# Editing a nanobody against a TetR regulatory protein

The target was a TetR regulatory protein from Frankiaceae, possibly a single domain of it. The nanobody's site lay on helices and adjoining loops, where charged side chains sat among hydrophobic ones.

Target sequence: MGTLADVSGGVQTGSLRDDLVAWLNTVRRHSIQTLSGRIMPRLLAEKEDHPDLFETYRRQVMVPARDRVGMLLRDGIVSGELCPDIDIEMIIDMLIGSVAYWQYTGHSRDVSGSRVTGVVDTVLRGIRRRSGPGAAGVSATG

Starting nanobody: QVQLQESGGGLVQAGGSLRLSCAASGSGSRLYADGWYRQAPGKQREFVAISNSRSGNYAGSVKGRFTISRDNAKNTVYLQMNSLEPEDTAVYYCNVYIGSRQYWGQGTQVTVSA

Computed backbone of the complex, before any changes:
Amino acid sequence: MGTLADVSGGVQTGSLRDDLVAWLNTVRRHSIQTLSGRIMPRLLAEKEDHPDLFETYRRQVMVPARDRVGMLLRDGIVSGELCPDIDIEMIIDMLIGSVAYWQYTGHSRDVSGSRVTGVVDTVLRGIRRRSGPGAAGVSATG
Amino acid sequence: QVQLQESGGGLVQAGGSLRLSCAASGSGSRLYADGWYRQAPGKQREFVAISNSRSGNYAGSVKGRFTISRDNAKNTVYLQMNSLEPEDTAVYYCNVYIGSRQYWGQGTQVTVSA
Repeated sequence: MGTLADVSGGVQTGSLRDDLVAWLNTVRRHSIQTLSGRIMPRLLAEKEDHPDLFETYRRQVMVPARDRVGMLLRDGIVSGELCPDIDIEMIIDMLIGSVAYWQYTGHSRDVSGSRVTGVVDTVLRGIRRRSGPGAAGVSATG
Repeated sequence: QVQLQESGGGLVQAGGSLRLSCAASGSGSRLYADGWYRQAPGKQREFVAISNSRSGNYAGSVKGRFTISRDNAKNTVYLQMNSLEPEDTAVYYCNVYIGSRQYWGQGTQVTVSA
């Protein structure tokens, strides 16, 4: 039965990976399906010409999205899943930037969910906490 | 502009206790998360403790001896350090998150004598 489904409800899944994928898919859908998301690169380029419009977009769209994923990443550090020395602002930029770059360069206006999953998995492989000998990669085979 | 003021460091005998404080001032935004890191001479900075409003995590070397806490009314983060050992000697840095932005203190020296 479908209960109150909220884009913020991904925190309750208990899986950081699934929560990040759901969040990045929300970013992807926004970039494709809304006028504000589609013109965001121009809005950034023209922010000096329209400072009030840029500030409204920043406050209403950019900050909440960044705060949400920042909370997910910080909670991953607290739980012990992620390395505690990661640069969360940089990781957020990598995640959002992957969607924005594809949108901006026109490779595909229909960025697939499998690309989102690939970006999240790639980033997580770089920031997950390692334990034991396997983290050193000593036993890697060709 | 956010400013962090650390205090509470100093010299203490092994087995003793100290409480570090880190007061955030400026923008008026509430703290989301906070942490403590330390750097001993000649070593890399290492993780000590981190928390959000619900739970915390500690480095294995300090678990059971150190407790992170905060007072939201004062926008202040604390690290209670008990059963101190000479190996705990280091400069301790607080780290806070306000929204997605990370801020670091300038450090406070803790010296534990044998």

Residues are numbered sequentially along each chain, without an antibody numbering scheme. Nothing was measured in a lab: every structure and every outcome came from computational prediction.

In the starting model, the binder's CDR1 lay against target M71, R74 and D75, and its CDR2 against target D75, I77 and V78. CDR3 reached target R74, I88 and E89, while the binder's framework residues Y37 and F47 met target P84. Each trial edited the parent sequence, meaning the best design up to that point.

Trial 1. A33→E/I50→S was predicted to impair binding severely. Binder A33 in CDR1 had rested against target R74, and I50 in CDR2 against target I77 and V78. The variant could not be placed reliably. Glutamate might seem a natural partner for arginine, but it may have lacked room, and serine may have left the hydrophobic pair uncovered.

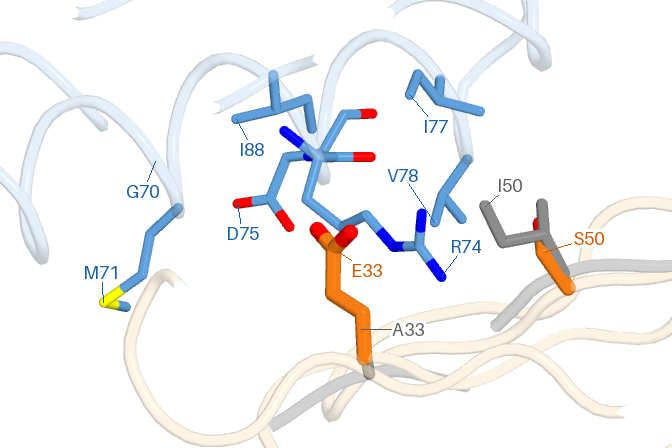
A33→E/I50→S overlaid on the parent's pose near target R74, I77 and V78, with old side chains gray, new ones orange and target residues blue. These views use one predicted model apiece and draw its polar contacts as dashes; the text counts only contacts that most of the models share.

Trial 2. N52→T/Q102→E was predicted to destabilize the complex greatly. Binder N52 in CDR2 had hydrogen-bonded to target D75 and touched V78, while the backbone of Q102 in CDR3 had bonded to target E89. No dependable pose emerged, so neither edit could be singled out, though threonine's shorter polar reach was a possible cause.

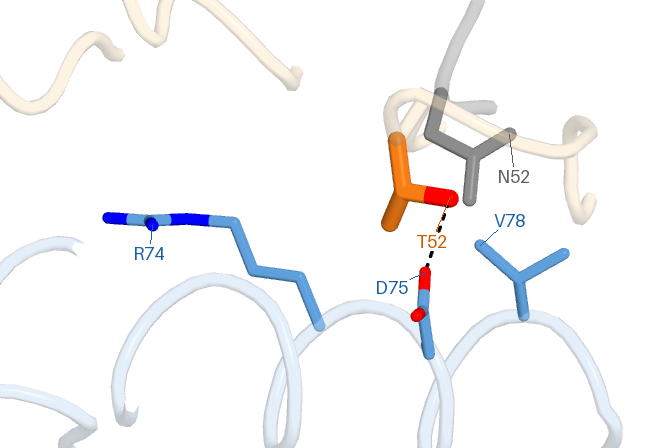
N52→T beside target R74, D75 and V78.

Trial 3. With Y32→W/A33→E/Y97→D/S100→V, predicted binding was badly impaired, and the binder's placement became uncertain. Binder Y32 in CDR1 had hydrogen-bonded to target D75 and the M71 backbone, and Y97 in CDR3 had lain against target R74 and I88. Removing the first tyrosine's hydroxyl and replacing the second with a small charged group could both have been costly.

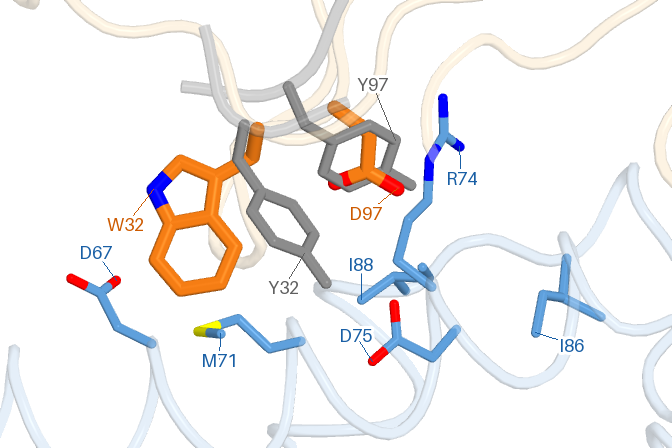
Y32→W/Y97→D overlaid on the parent's pose near target M71, R74, D75 and I88.

Trial 4. Y97→F/S100→G/R101→F/Q102→E, all in CDR3, was predicted to improve binding. Binder F97 settled against target D67, G70 and I92, whereas the tyrosine had met R74 and I88. Binder G100 made a backbone hydrogen bond to target D67, which the serine had only grazed. Binder position 101 traded a salt bridge with target E89 for packing against R66 and E89, whose side-chain carbons can support a ring.

Binder E102 kept the backbone bond to target E89, touched I88 and formed a salt bridge with R74, despite the nearby negative charge of D87. Together these gains apparently outweighed binder Y32's loss of its bond to target M71 and its contact with R74. This variant became the parent sequence.

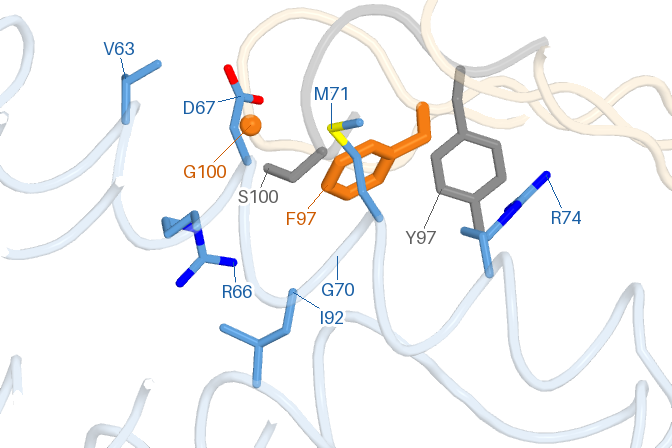
Y97→F/S100→G among target R66, D67, G70, R74 and I92.

Trial 5. G35→E/R54→Q/N57→F/A59→T was predicted to destabilize the complex sharply, and it gave no trustworthy pose. Of these binder positions, only N57 in CDR2 had been well engaged, bonding to the backbone of target I77 and touching V78. Phenylalanine's side chain cannot supply that bond, and glutamate may also have crowded the space around binder G35.

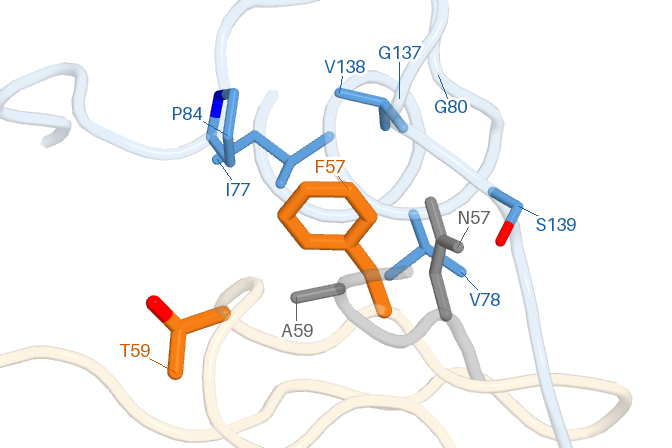
N57→F/A59→T with target I77, V78, G80 and P84.

Trial 6. The single CDR1 edit D34→M was predicted to stabilize the complex, and it was carried forward. The aspartate had only brushed target R74, and the methionine made no consistent target contact. The gain belonged to this edit, but direct contacts did not explain it; an effect on the binder's own packing was one possibility.

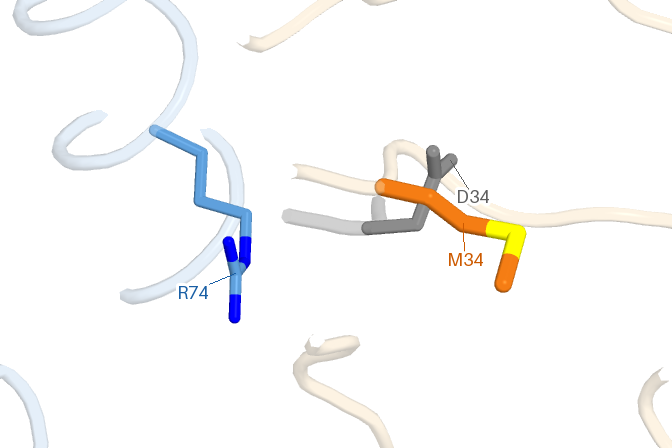
D34→M shown with target R74.

Trial 7. S55→I/F97→L was predicted to impair binding by a wide margin. Binder I55 in CDR2 gained contact with target V78. However, binder F97 had by now spanned target D67, G70, R74, I88 and I92, and leucine reached neither D67 nor I92. This suggested that the ring's breadth mattered, although the two edits were not separated.

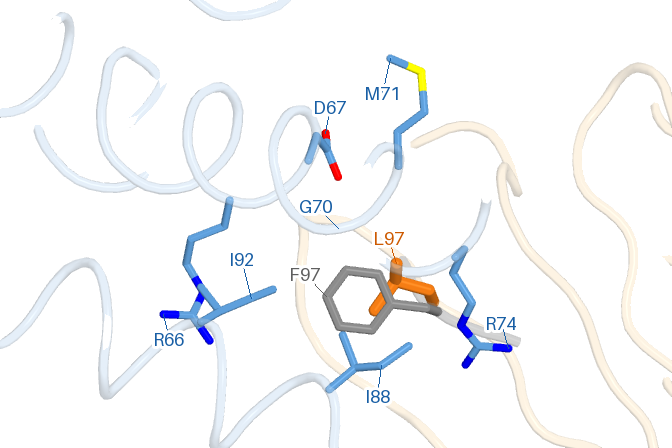
F97→L among target D67, G70, R74, I88 and I92.

Trial 8. For I50→V/N52→D/F97→P/G99→K, the prediction was a strongly destabilized complex, with no reliable arrangement to inspect. Aspartate would have put a negative charge beside target D75, and proline removed the broad aromatic contact. Lysine may also have strained CDR3 where the backbone of binder G99 had bonded to target D67.

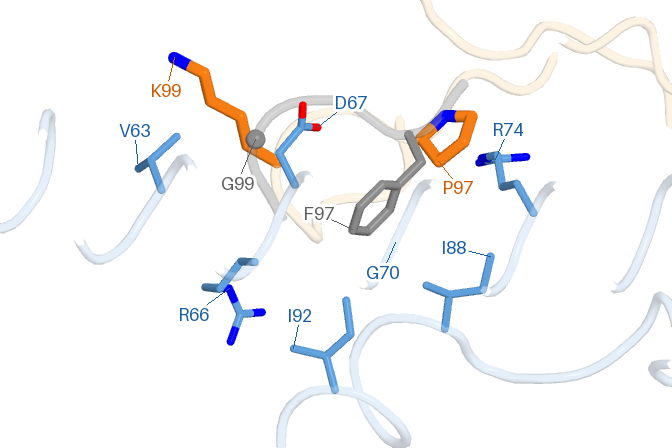
F97→P/G99→K overlaid on the parent's pose near target D67, G70, I88 and I92.

Trial 9. I50→V/S55→Y/V96→Y/F97→W was predicted to impair binding heavily. Binder V50 still covered target I77 and V78, and the new tyrosines made little or no target contact. Binder W97 picked up target E89 but lost D67 and R74, perhaps because the larger ring sat differently. New backbone bonds from binder A33 and G100 did not rescue the variant.

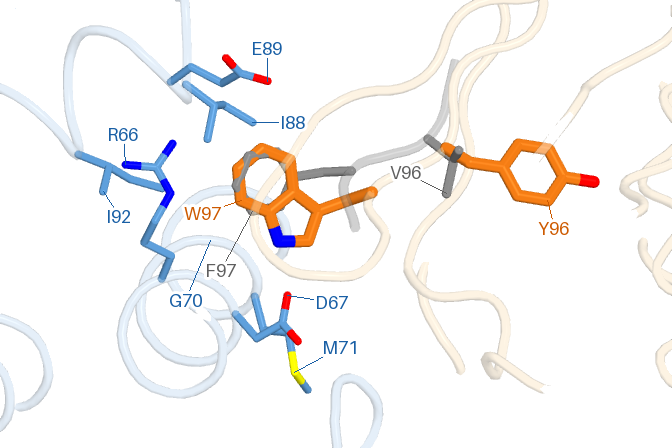
V96→Y/F97→W with target G70, I88, E89 and I92.

Trial 10. A33→S/G99→S was predicted to improve binding, and both edits entered the parent sequence. Binder S33 kept alanine's packing against target R74 and added side-chain and backbone hydrogen bonds to it. Binder S99 preserved the backbone bond to target D67. Nearby, binder G100 regained its bond to target D67, and binder E102 its contact with target I88. A small hydroxyl plausibly suited the arginine, but the credit belonged to the pair.

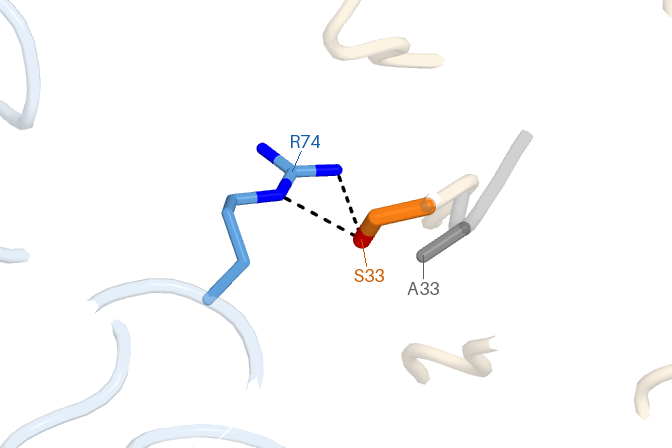
A33→S beside target R74.

Trial 11. R30→F/S33→W/N95→Q/F101→Y was predicted to destabilize the complex markedly. Binder W33 spread across target R74, D75 and V78 but gave up serine's hydrogen bonds. In CDR3, binder Q95 lost the asparagine's bond to target R74, and binder Y101 met target V63 instead of R66 and E89. Binder Y32 also let go of target D75. Extra bulk seemed a poor exchange for these polar contacts.

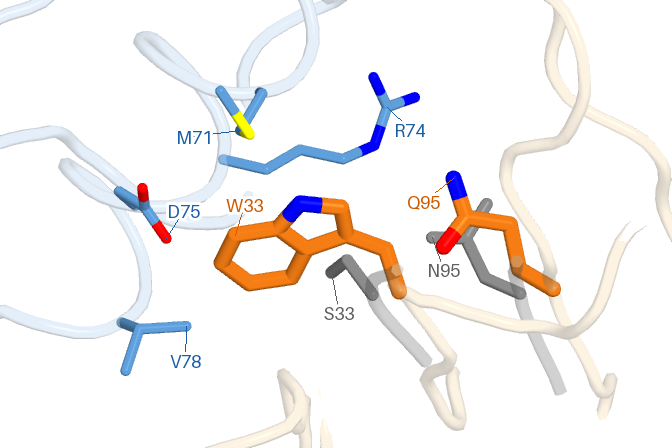
S33→W/N95→Q with target M71, R74, D75 and V78.

Trial 12. R30→N/N52→T was predicted to impair binding. Binder position 30 in CDR1 had no lasting target contact in either form. Binder T52 lost the hydrogen bond to target D75 and only skimmed V78, while binder S33 lost its backbone bond to target R74. The contacts made position 52 the likelier cause.

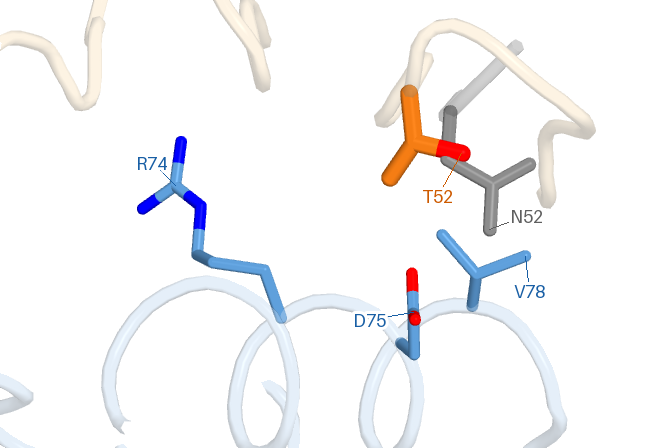
N52→T near target R74, D75 and V78.

Trial 13. With S33→H/I50→T/F101→L/E102→A, the complex was predicted to be far less stable. Binder H33 hydrogen-bonded to target D75 instead of R74, and binder Y32 lost its hold on that aspartate. Binder A102 could form no salt bridge, and L101 scarcely reached the target, although T50 kept its neighbours. Stripping two polar partners from target R74 may have driven the decline.

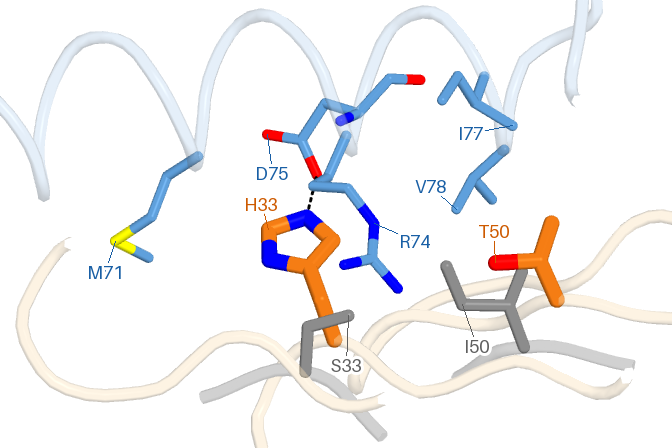
S33→H/I50→T among target R74, D75, I77 and V78.

Trial 14. Y32→F/N57→D/V96→R/F97→Y was predicted to impair binding drastically, leaving the pose unresolved. Binder F32 lacked the hydroxyl that had bonded to target D75, and the side chain of binder D57 could not donate a hydrogen bond to the target I77 backbone. Either loss might have mattered, as might the added charge and hydroxyl in CDR3.

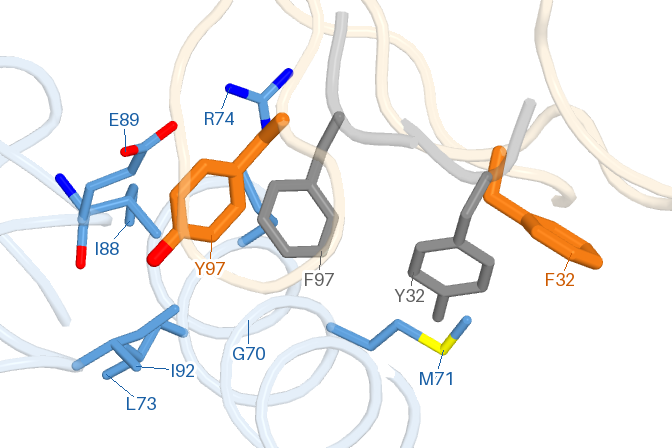
Y32→F/F97→Y overlaid on the parent's pose near target G70, M71, R74 and I88.

Trial 15. N52→T alone was predicted to destabilize the complex. Threonine still touched target V78 but made no hydrogen bond to D75. Binder S33 and S99 also lost their backbone bonds to target R74 and D67, respectively. This isolated the edit suspected in trial 12 and suggested that asparagine's reach helped seat the other loops too.

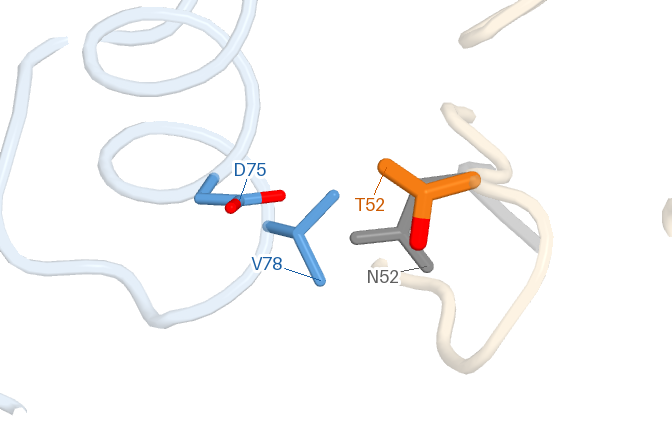
N52→T with target D75 and V78.

Trial 16. R30→N/G56→T left predicted binding about the same, so the parent sequence was retained. Binder position 30 still had no steady target contact, and position 56 in CDR2 only grazed target V78 with either residue. Both appeared peripheral enough to tolerate these edits.

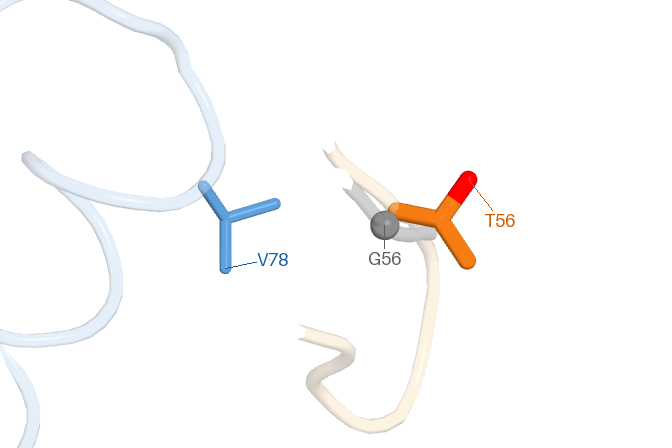
G56→T beside target V78.

Trial 17. G35→A/N95→Y was predicted to impair binding severely, and no credible pose was found. Binder G35 had lain just within reach of target R74, to which binder N95 had hydrogen-bonded. Enlarging both may have crowded the arginine while removing one of its partners.

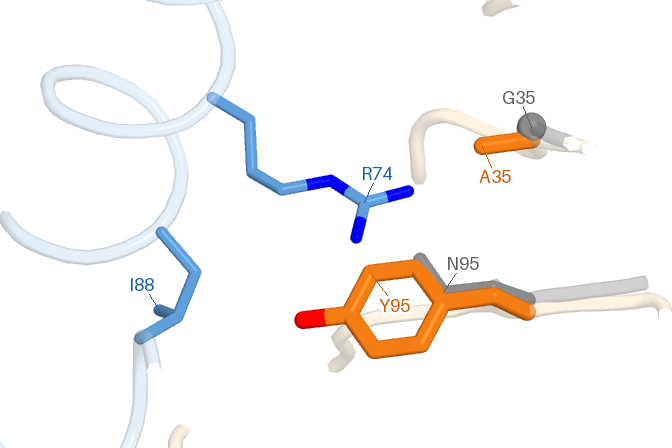
G35→A/N95→Y overlaid on the parent's pose near target R74 and I88.

The best design overall came from trial 10 and was predicted to bind far better than the start, with a confidently modelled interface. It carried A33→S/D34→M/Y97→F/G99→S/S100→G/R101→F/Q102→E.

Final sequence: QVQLQESGGGLVQAGGSLRLSCAASGSGSRLYSMGWYRQAPGKQREFVAISNSRSGNYAGSVKGRFTISRDNAKNTVYLQMNSLEPEDTAVYYCNVFISGFEYWGQGTQVTVSA

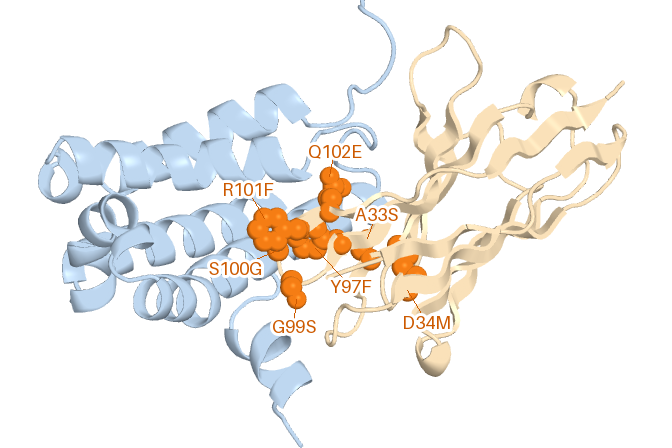
The whole final complex, with the target pale blue, the binder pale orange and side chains that differ from the start as orange spheres.

The predictions favored a binder that surrounded target R74 with polar partners: a small hydroxyl at S33, a short amide at N95 and a carboxylate at E102. In CDR3, they favored phenylalanine at 97 to span target D67, G70, R74, I88 and I92, and another at 101 against target R66 and E89. Between them, the binder's small S99 and G100 offered backbone bonds to target D67. Most of these preferences were inferred from grouped edits; only methionine over aspartate at binder position 34 and asparagine over threonine at 52 were isolated.

The favored design also kept binder Y32 and N52 bonded to target D75, and binder N57 bonded to the target I77 backbone. Its hydrophobic I50 covered target I77 and V78, and its Y37 and F47 met target P84. The predictions disfavored variants that put bulk at binder positions 33, 35 or 95, replaced F97, or removed the hydrogen-bond partners of target R74 and D75.